Antibody mutations at the cysteine-rich loop of a ferredoxin

An isoleucine sits in a cysteine-rich loop of this Oscillibacter ferredoxin, offering a greasy side chain to an antibody Fv. Every structure and every conclusion about binding here comes from computer prediction, not measurement.

Target: MRHTSLAAPFLWDGANFFQNRRNAMNATVNESCIGCGLCAGNCPEVFSMGDDGFAHGGEVPDGMLDAAQSARDECPVSAISIG

Starting design: VH: EVQLVQSGAEVKKPGASVKVSCKASGYSSRILYVYWVRQAPGQGLEWIGEIIAPLGIANFNEKFKSRATLTVDTSTSTAYLELSSLRSEDTAVYYCARDSASGYWGQGTLVTVSS VL: DIQMTQSPSSLSASVGDRVTITCKASQNIRYILAWFQQKPGKAPKGLIYSASSLQSGVPSRFSGSGSGTDFTLTISSLQPEDFATYYCQQYYLYSTTFGQGTKVEIK

Co-folded model of the target and the binder:
């Protein structure tokens, strides 16, 4: 037994409650992208332009979901998904 | 690497039309979005309009809306600007550009309008 | 329409100088701003997009900053090949405009 133990149980119960940061939202840009660059200028924390001239998304940080969703909604060809 | 290659210089009389082509070639050559800019001698850059090929939508600077037509031929990867009712003040170098984020521009097409 | 105002319209500088060019938008454009370099007789060349993202192949002495309405292009140590005219551009899809340009000349 032991004890004290629980001085850091949180690491494993944390494993049980959300260590699956699993709540990370991700933005993706599909092949409908026309390369206009609007999303990278609306939400540069999430979207960037690649050397191919098209946008690419990434993980959406906490606090940036509204901005990423706005960039998605403003995409003229609806190429952005967030999930 | 993408290259945008434009048609050659044109000399036109007032009242005529000109059609400038802009052909995309290279690794990622499909044309989905192109905008057009002109530069009169000694002047800055003036936006003419843009075309969003998948949607079939063109938008124009109000100054050119009645005289400019933008089209894309996807089978040849070529964008076109046609400007009608030419005047001497239309003398300029005309550029196509793929997008501002990638920075790819055509080499320019000089259009000279003189009587 | 969104007006873009560059300053100064021209400047003289020496090799090695730090050069700063500003661009003001008449309304909030977030980060939807690009910077271009143009030498006489040549097409513009992209330097920066999304206000601060450096184009591939552009020397690191070029940097962009700002958001909203106020933007800055900085050349940290001017080189002989940097004497050119510089333009800012807002590139929102349904309306795009350029600043009037800033000519950088040798002192």
């Amino acid at each position: 037994m032991r004890h004290t133990s629980l001085a850091a149980p949180f690491l494993w119960d944390g494993a049980n409650f959300f260590q699956n940061r699993r709540n990370a939202m991700n933005a993706t840009v599909n092949e409908s992208c026309i390369g206009c660059g609007l999303c990278a200028g609306n939400c540069p924390e999430v979207f960037s332009m690649g050397d191919d001239g098209f946008a690419h998304g990434g993980e959406v940080p906490d606090g940036m979901l509204d901005a990423a969703q706005s960039a998605r909604d403003e995409c003229p060809v609806s190429a952005i998904s967030i999930g | 690497e993408v290259q945008l290659v434009q048609s050659g210089a044109e000399v036109k009389k007032p009242g005529a039309s000109v059609k400038v082509s802009c052909k995309a070639s290279g690794y990622s050559s499909r044309i989905l979005y192109v905008y057009w800019v002109r530069q009169a001698p000694g002047q800055g850059l003036e936006w003419i309009g843009e075309i969003i090929a998948p949607l079939g939508i063109a938008n124009f600077n109000e100054k050119f809306k009645s005289r400019a037509t933008l089209t894309v031929d996807t089978s040849t990867s070529t964008a076109y600007l046609e400007l009608s009712s030419l005047r001497s003040e239309d003398t300029a170098v005309y550029y196509c550009a793929r997008d501002s984020a990638s920075g790819y521009w055509g080499q320019g097409t000089l259009v000279t309008v003189s009587s | 329409d969104i007006q873009m105002t560059q300053s100064p319209s021209s400047l003289s500088a020496s090799v090695g100088d730090r050069v700063t060019i500003t661009c003001k938008a008449s309304q909030n454009i977030r980060y939807i701003l690009a910077w271009f370099q143009q030498k006489p007789g040549k097409a513009p060349k992209g330097l920066i997009y999304s206000a601060s993202s450096l184009q591939s192949g552009v020397p690191s002495r070029f940097s962009g900053s700002g958001s909203g309405t106020d933007f800055t292009l900085t050349i940290s140590s001017l080189q002989p090949e940097d004497f050119a005219t510089y333009y800012c551009q807002q590139y929102y899809l349904y309306s795009t405009t350029f600043g009037q340009g800033t000519k950088v000349e040798i002192k």

Numbering is sequential along each chain. Antibody residues are marked VH or VL, and unmarked residues are the target's. VH initially gathers around that isoleucine, Ile34, while VL covers the helical stretch from Leu38 to Asn42. Each trial mutates the running best and is compared with it.

1. Problem: VH Ile57 and VL Ser53, each in its chain's second CDR, make no lasting target contact. Label VH p.Ile57Val / VL p.Ser53Lys as a predicted gain, loss or neutral for binding. Solution: Gain, and both mutations are carried forward. VL Lys53 grazes Pro44, VH Val57 remains out of contact, and VH Tyr33 loses Cys36. Lysine's longer reach may help, but neither mutation is tested alone.

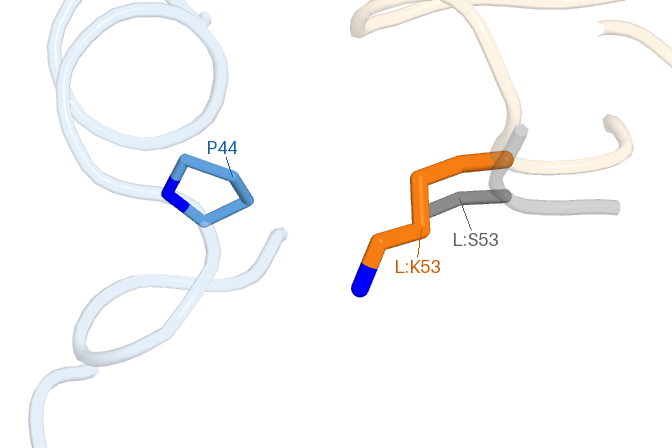
VL p.Ser53Lys beside Pro44, with the old side chain gray, the new one orange and target residues blue. Only one of the repeated predictions is pictured each time, with dashes for its possible hydrogen bonds; only those that persist from model to model count as bonds in the text.

2. Problem: In CDR-L1, VL Arg30 rests on Asn42, and VL Ile32 on Leu38, Gly41 and Asn42. How is predicted binding affected by VL p.Arg30Lys / VL p.Ile32Phe? Solution: Very negatively. No reliable binding arrangement emerges. A phenyl ring may be too bulky against the helix, though losing arginine could also matter.

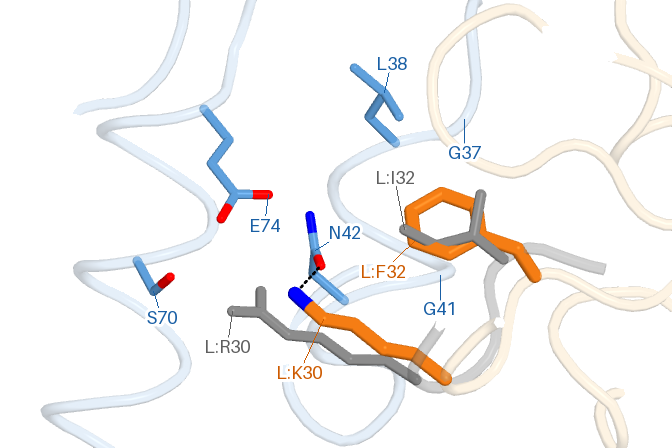
VL p.Arg30Lys / VL p.Ile32Phe near Leu38, Gly41, Asn42 and Glu74.

3. Problem: VH Ile31 in CDR-H1 has no stable contact, and VH Asp99 in CDR-H3 skims Gly35 and Cys36. Would VH p.Ile31Leu / VH p.Asp99Gly tighten or loosen the modelled grip? Solution: Tighten it, so both join the running best. VH Leu31 makes no steady contact and VH Gly99 only brushes Gly35. However, VH Tyr33 regains Cys36, while VL Tyr49 and VL Lys53 hydrogen-bond to the backbones of Met49 and Pro44, respectively. Removing a charge beside the loop may let the interface settle, although the credit cannot be divided.

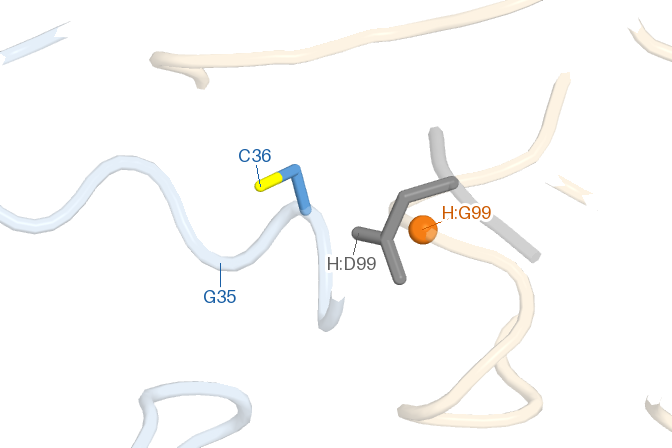
VH p.Asp99Gly beside Gly35 and Cys36.

4. Problem: VH Tyr33 in CDR-H1 lies against Ile34 and Cys36. What happens to predicted binding when the antibody carries VH p.Tyr33Asp? Solution: It deteriorates sharply. The aspartate reaches both residues, but VL Tyr92 loses Leu38. A small, charged group is probably a poor substitute for an aromatic ring on this nonpolar patch.

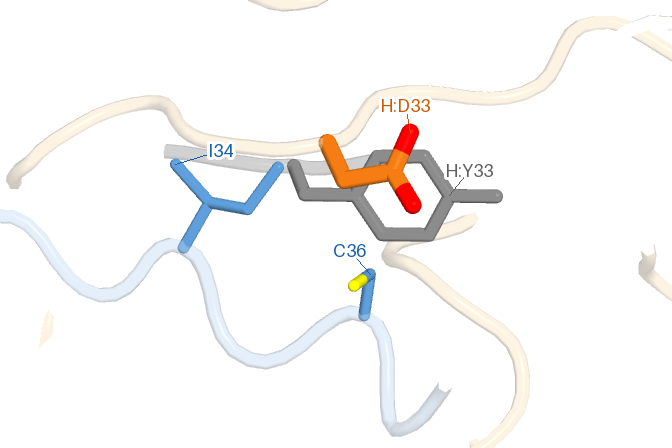
VH p.Tyr33Asp with Ile34 and Cys36.

5. Problem: The framework residue VL Tyr49 leans on Met49 and hydrogen-bonds to its backbone, while VL Tyr91 in CDR-L3 covers Gly37. Sort VL p.Tyr49Trp / VL p.Tyr91Leu into a predicted bin: stronger binder, weaker binder or no change. Solution: Much weaker binder, with no dependable placement on the target. Tryptophan adds bulk and leucine removes a flat ring, and either could disturb the fit.

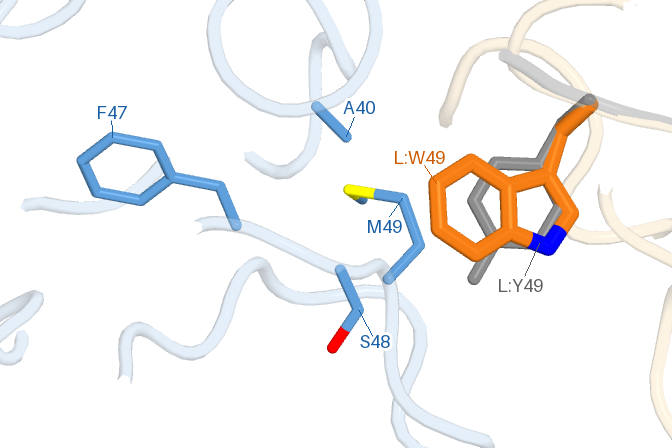
VL p.Tyr49Trp near Ala40, Phe47, Ser48 and Met49.

6. Problem: VL Tyr31 contacts Gly41 and Pro44, with a backbone-to-backbone hydrogen bond to Gly41. VL Leu93 in CDR-L3 touches Cys36 and Pro76. Is VL p.Tyr31Lys / VL p.Leu93Ile a predicted gain, loss or neutral? Solution: Loss. VL Lys31 preserves the tyrosine's contacts, whereas VL Ile93 gives up both partners and merely grazes Leu38. This suggests that leucine's shape matters, without clearing the lysine.

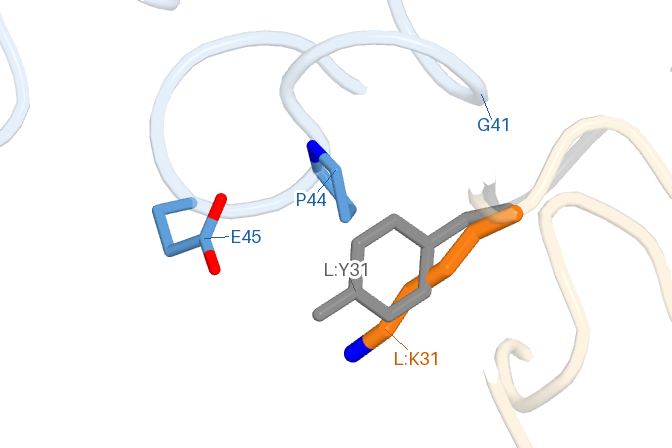
VL p.Tyr31Lys beside Gly41, Pro44 and Glu45.

7. Problem: VH Ala101 in CDR-H3 sits against Met49, and VL Ile32 against Leu38 and Gly41. How does modelled binding respond to VH p.Ala101Asn / VL p.Ile32Leu? Solution: Negatively. VL Leu32 keeps its partners, but VH Asn101 only skims Cys36, Gly37 and Met49. VL Tyr94 takes over Pro76 from VL Leu93, and VL Tyr92 loses Leu38. A polar amide may suit methionine poorly, or the reshaped VL side chain may shift its neighbors.

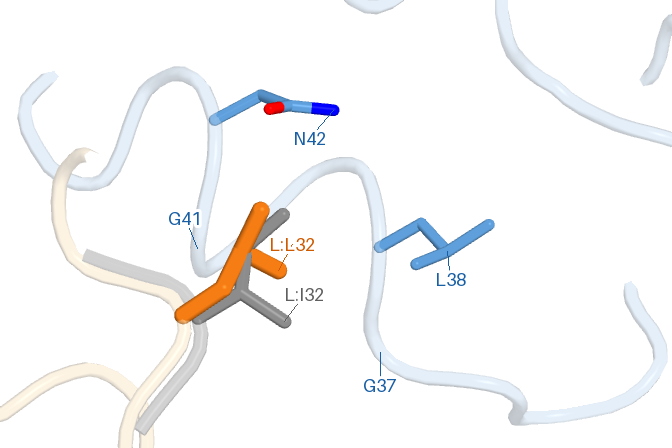
VL p.Ile32Leu near Gly37, Leu38, Gly41 and Asn42.

8. Problem: VH Ser102 in CDR-H3 brushes Gly53, and VL Leu93 lies on Cys36 and Pro76. Is VH p.Ser102Arg / VL p.Leu93Arg expected to tighten or loosen the grip? Solution: Loosen it greatly. The prediction finds no convincing complex. Long, charged side chains may fit badly at either spot, particularly the nonpolar one that leucine fills.

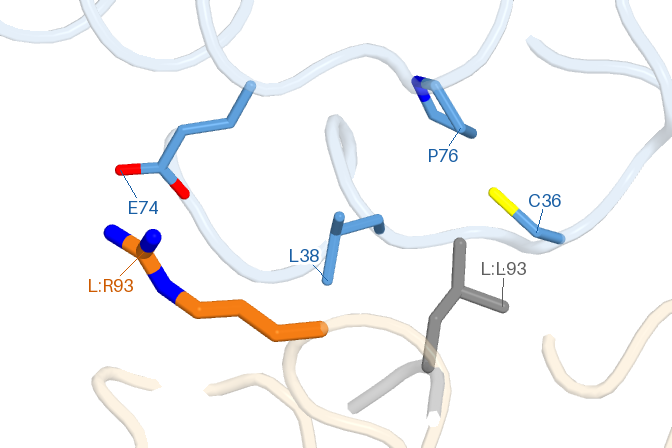
VL p.Leu93Arg, laid onto the earlier design's pose, near Cys36, Leu38, Glu74 and Pro76.

9. Problem: VL Tyr91 covers Gly37. What becomes of predicted binding with VL p.Tyr91Leu alone? Solution: It deteriorates badly. The leucine holds no steady contact, and a new hydrogen bond from VH Ser100 to the Cys36 backbone does not compensate. Glycine leaves backbone exposed, which a flat ring probably covers better. This mutation could by itself account for trial 5.

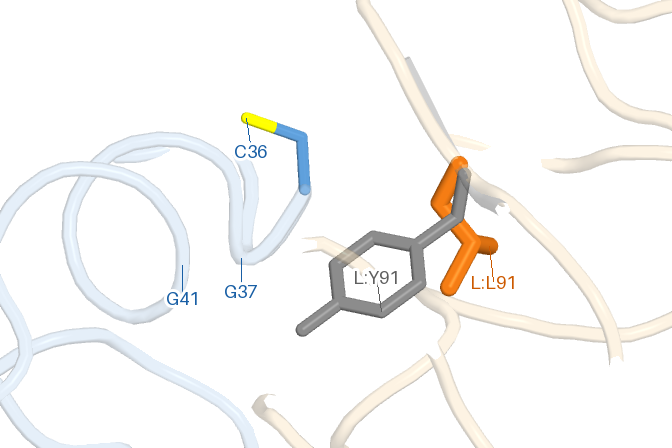
VL p.Tyr91Leu near Cys36, Gly37 and Gly41.

10. Problem: VL Ile32 meets Leu38 and Gly41, and VL Ser50 in CDR-L2 hydrogen-bonds to the backbones of Ala40 and Gly41. Does VL p.Ile32Arg / VL p.Ser50Asp give a predicted stronger binder, weaker binder or no change? Solution: A far weaker binder, which cannot be positioned with confidence. Arginine brings charge to a nonpolar contact, and aspartate lacks serine's hydrogen-donating hydroxyl. Either may be responsible.

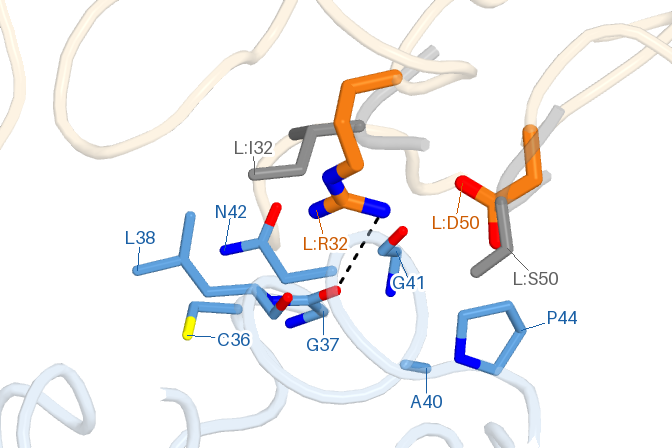
VL p.Ile32Arg / VL p.Ser50Asp around Leu38, Ala40, Gly41 and Asn42.

11. Problem: VH Leu55 in CDR-H2 touches Val77, while VL Tyr31 contacts Pro44 and bonds backbone to backbone with Gly41. Label the predicted effect of VH p.Leu55Met / VL p.Tyr31Pro as gain, loss or neutral. Solution: A large loss, with no trustworthy binding geometry. Proline has no amide hydrogen and restricts the backbone, so it may break the Gly41 bond that lysine preserves. The methionine's share is unknown.

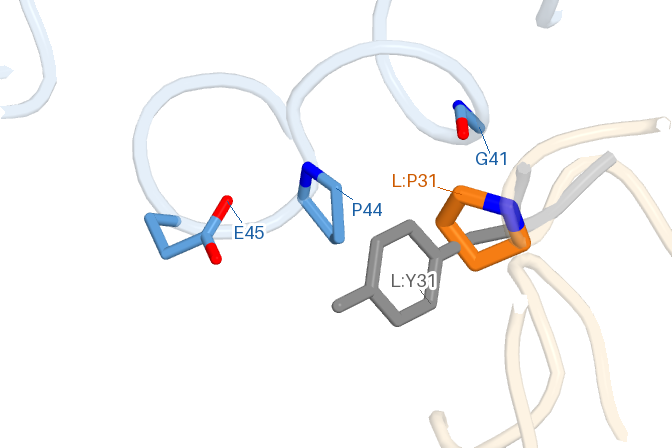
VL p.Tyr31Pro, laid onto the earlier design's pose, near Gly41, Pro44 and Glu45.

12. Problem: VH Pro54 in CDR-H2 rests on Ile34, and VL Ser56 in CDR-L2 grazes Asp51. How is computed binding affected by VH p.Pro54Leu / VL p.Ser56Arg? Solution: Negatively. Yet VH Leu54 reaches Ser32, Ile34 and Val77, and VL Arg56 lies against Asp51. The contacts do not explain the decline, though losing proline's rigidity might contribute.

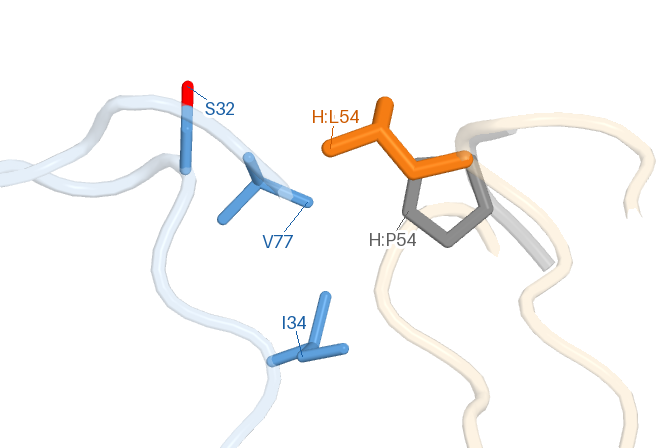
VH p.Pro54Leu with Ser32, Ile34 and Val77.

13. Problem: VH Leu32 in CDR-H1 contacts Ile34. Would VH p.Leu32Pro tighten or loosen the predicted grip? Solution: Tighten it, and this becomes the running best. The proline touches both Ile34 and Phe54, and VH Arg30 also settles onto Phe54. The compact ring probably shapes CDR-H1 to fit these hydrophobic residues.

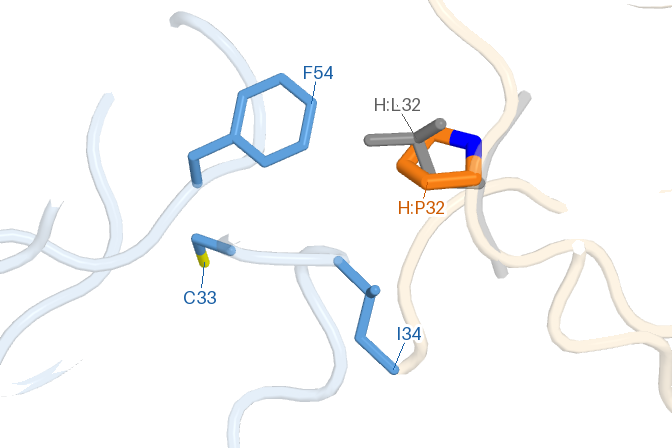
VH p.Leu32Pro near Cys33, Ile34 and Phe54.

14. Problem: VH Tyr33 lies on Ile34 and Cys36, and VL Ser50 hydrogen-bonds to the Ala40 backbone. What is expected to happen to binding with VH p.Tyr33Asp / VL p.Ser50Glu? Solution: It deteriorates steeply. VH Asp33 keeps only Ile34, and VL Glu50 touches Ala40 and Gly41 without the hydrogen bond. VH Pro32 loses Ile34 and Phe54, and VH Arg98 loses its bond to the Asp52 backbone. The aspartate is damaging alone in trial 4, so the glutamate's cost is uncertain.

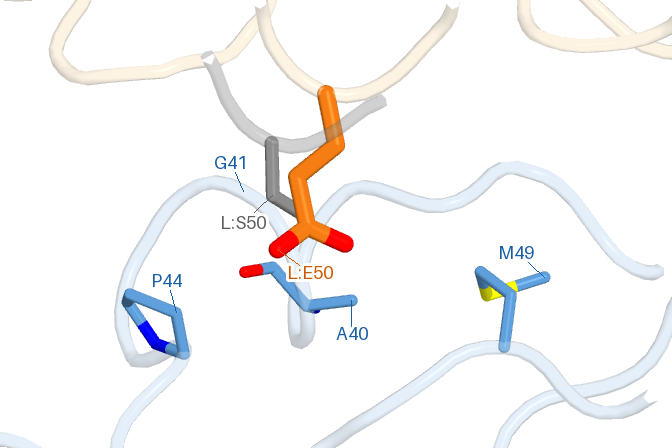
VL p.Ser50Glu near Ala40, Gly41, Pro44 and Met49.

15. Problem: VH Ala53 and VH Gly56 in CDR-H2 have no lasting target contact. Sort VH p.Ala53Pro / VH p.Gly56Asp by prediction: stronger binder, weaker binder or no change. Solution: Essentially no change, and the running best stays. VH Leu55 picks up Pro76, but neither new residue engages the target, which probably explains the tolerance.

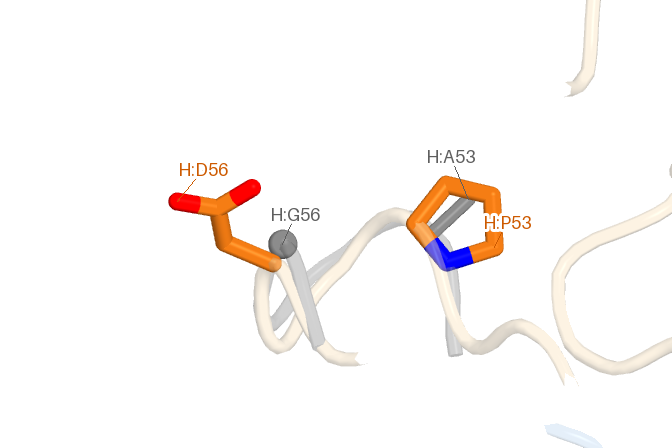
VH p.Ala53Pro / VH p.Gly56Asp, with no target residue close enough to draw.

16. Problem: VL Thr96 in CDR-L3 makes no steady target contact. Is VL p.Thr96Ser a gain, loss or neutral for modelled binding? Solution: Neutral, and it is not kept. Serine likewise stays out of contact, so the missing methyl group seems unimportant.

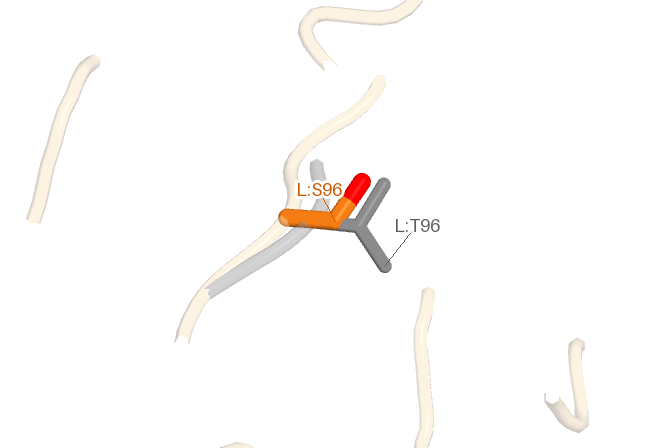
VL p.Thr96Ser, with no target residue near enough to show.

17. Problem: VL Tyr49 leans on Met49 and hydrogen-bonds to its backbone. How is predicted binding affected by VL p.Tyr49Asp? Solution: It isn't, really, and the running best stands. The aspartate only brushes Met49, and VL Lys53 loses its hydrogen bonds to the Pro44 and Phe47 backbones. The contacts do not explain the level result, which suggests that this edge of the interface is forgiving.

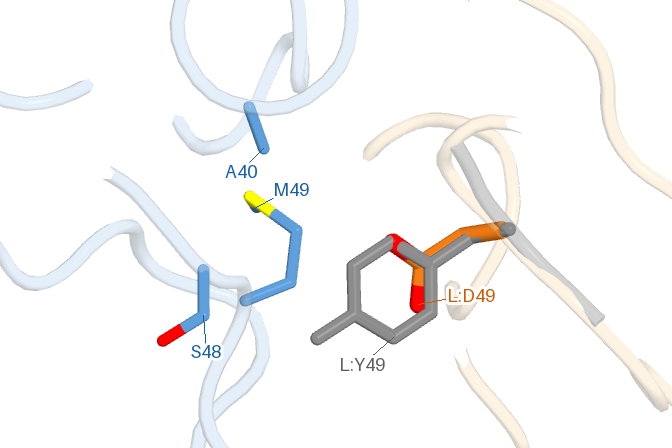
VL p.Tyr49Asp near Ala40, Ser48 and Met49.

The overall best is the design from trial 13, carrying VH p.Ile31Leu / VH p.Leu32Pro / VH p.Ile57Val / VH p.Asp99Gly / VL p.Ser53Lys. It is predicted to bind far better than the start, with moderate confidence in the modelled interface.

Final design: VH: EVQLVQSGAEVKKPGASVKVSCKASGYSSRLPYVYWVRQAPGQGLEWIGEIIAPLGVANFNEKFKSRATLTVDTSTSTAYLELSSLRSEDTAVYYCARGSASGYWGQGTLVTVSS VL: DIQMTQSPSSLSASVGDRVTITCKASQNIRYILAWFQQKPGKAPKGLIYSASKLQSGVPSRFSGSGSGTDFTLTISSLQPEDFATYYCQQYYLYSTTFGQGTKVEIK

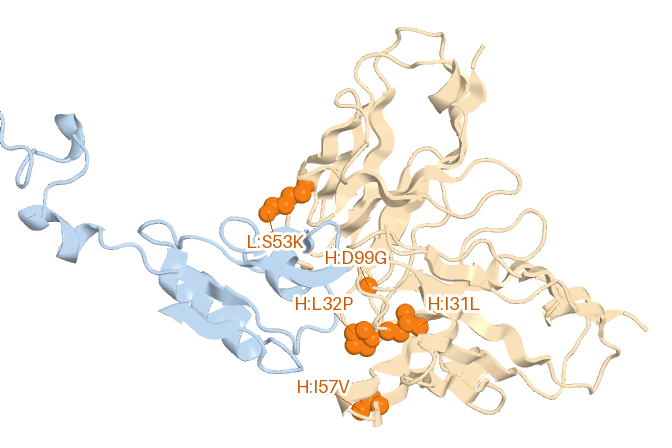
The whole final complex, with the target pale blue, the antibody pale orange and side chains that differ from the start as orange spheres.

For this target, the predictions favor close, largely nonpolar coverage of the cysteine-rich loop and its neighbors. The clearest evidence supports proline at VH 32 against Ile34 and Phe54, and tyrosines at VH 33 over Ile34 and Cys36 and at VL 91 over Gly37.

Paired mutations more tentatively favor isoleucine at VL 32 and leucine at VL 93 around Leu38, proline at VH 54, small uncharged residues at VH 99 and VH 101, and lysine at VL 53. Along the helix, the models favor a hydroxyl at VL 50 for the Ala40 backbone and a VL 31 backbone able to bond with Gly41. VL Arg30 adds a salt bridge to Glu74 at the rim.

The predictions argue against aspartate at VH 33 and leucine at VL 91. Less directly, they discourage bulk or charge at VL 32, arginine at VL 93, acids at VL 50 and proline at VL 31. Extra contacts alone do not ensure better predicted binding.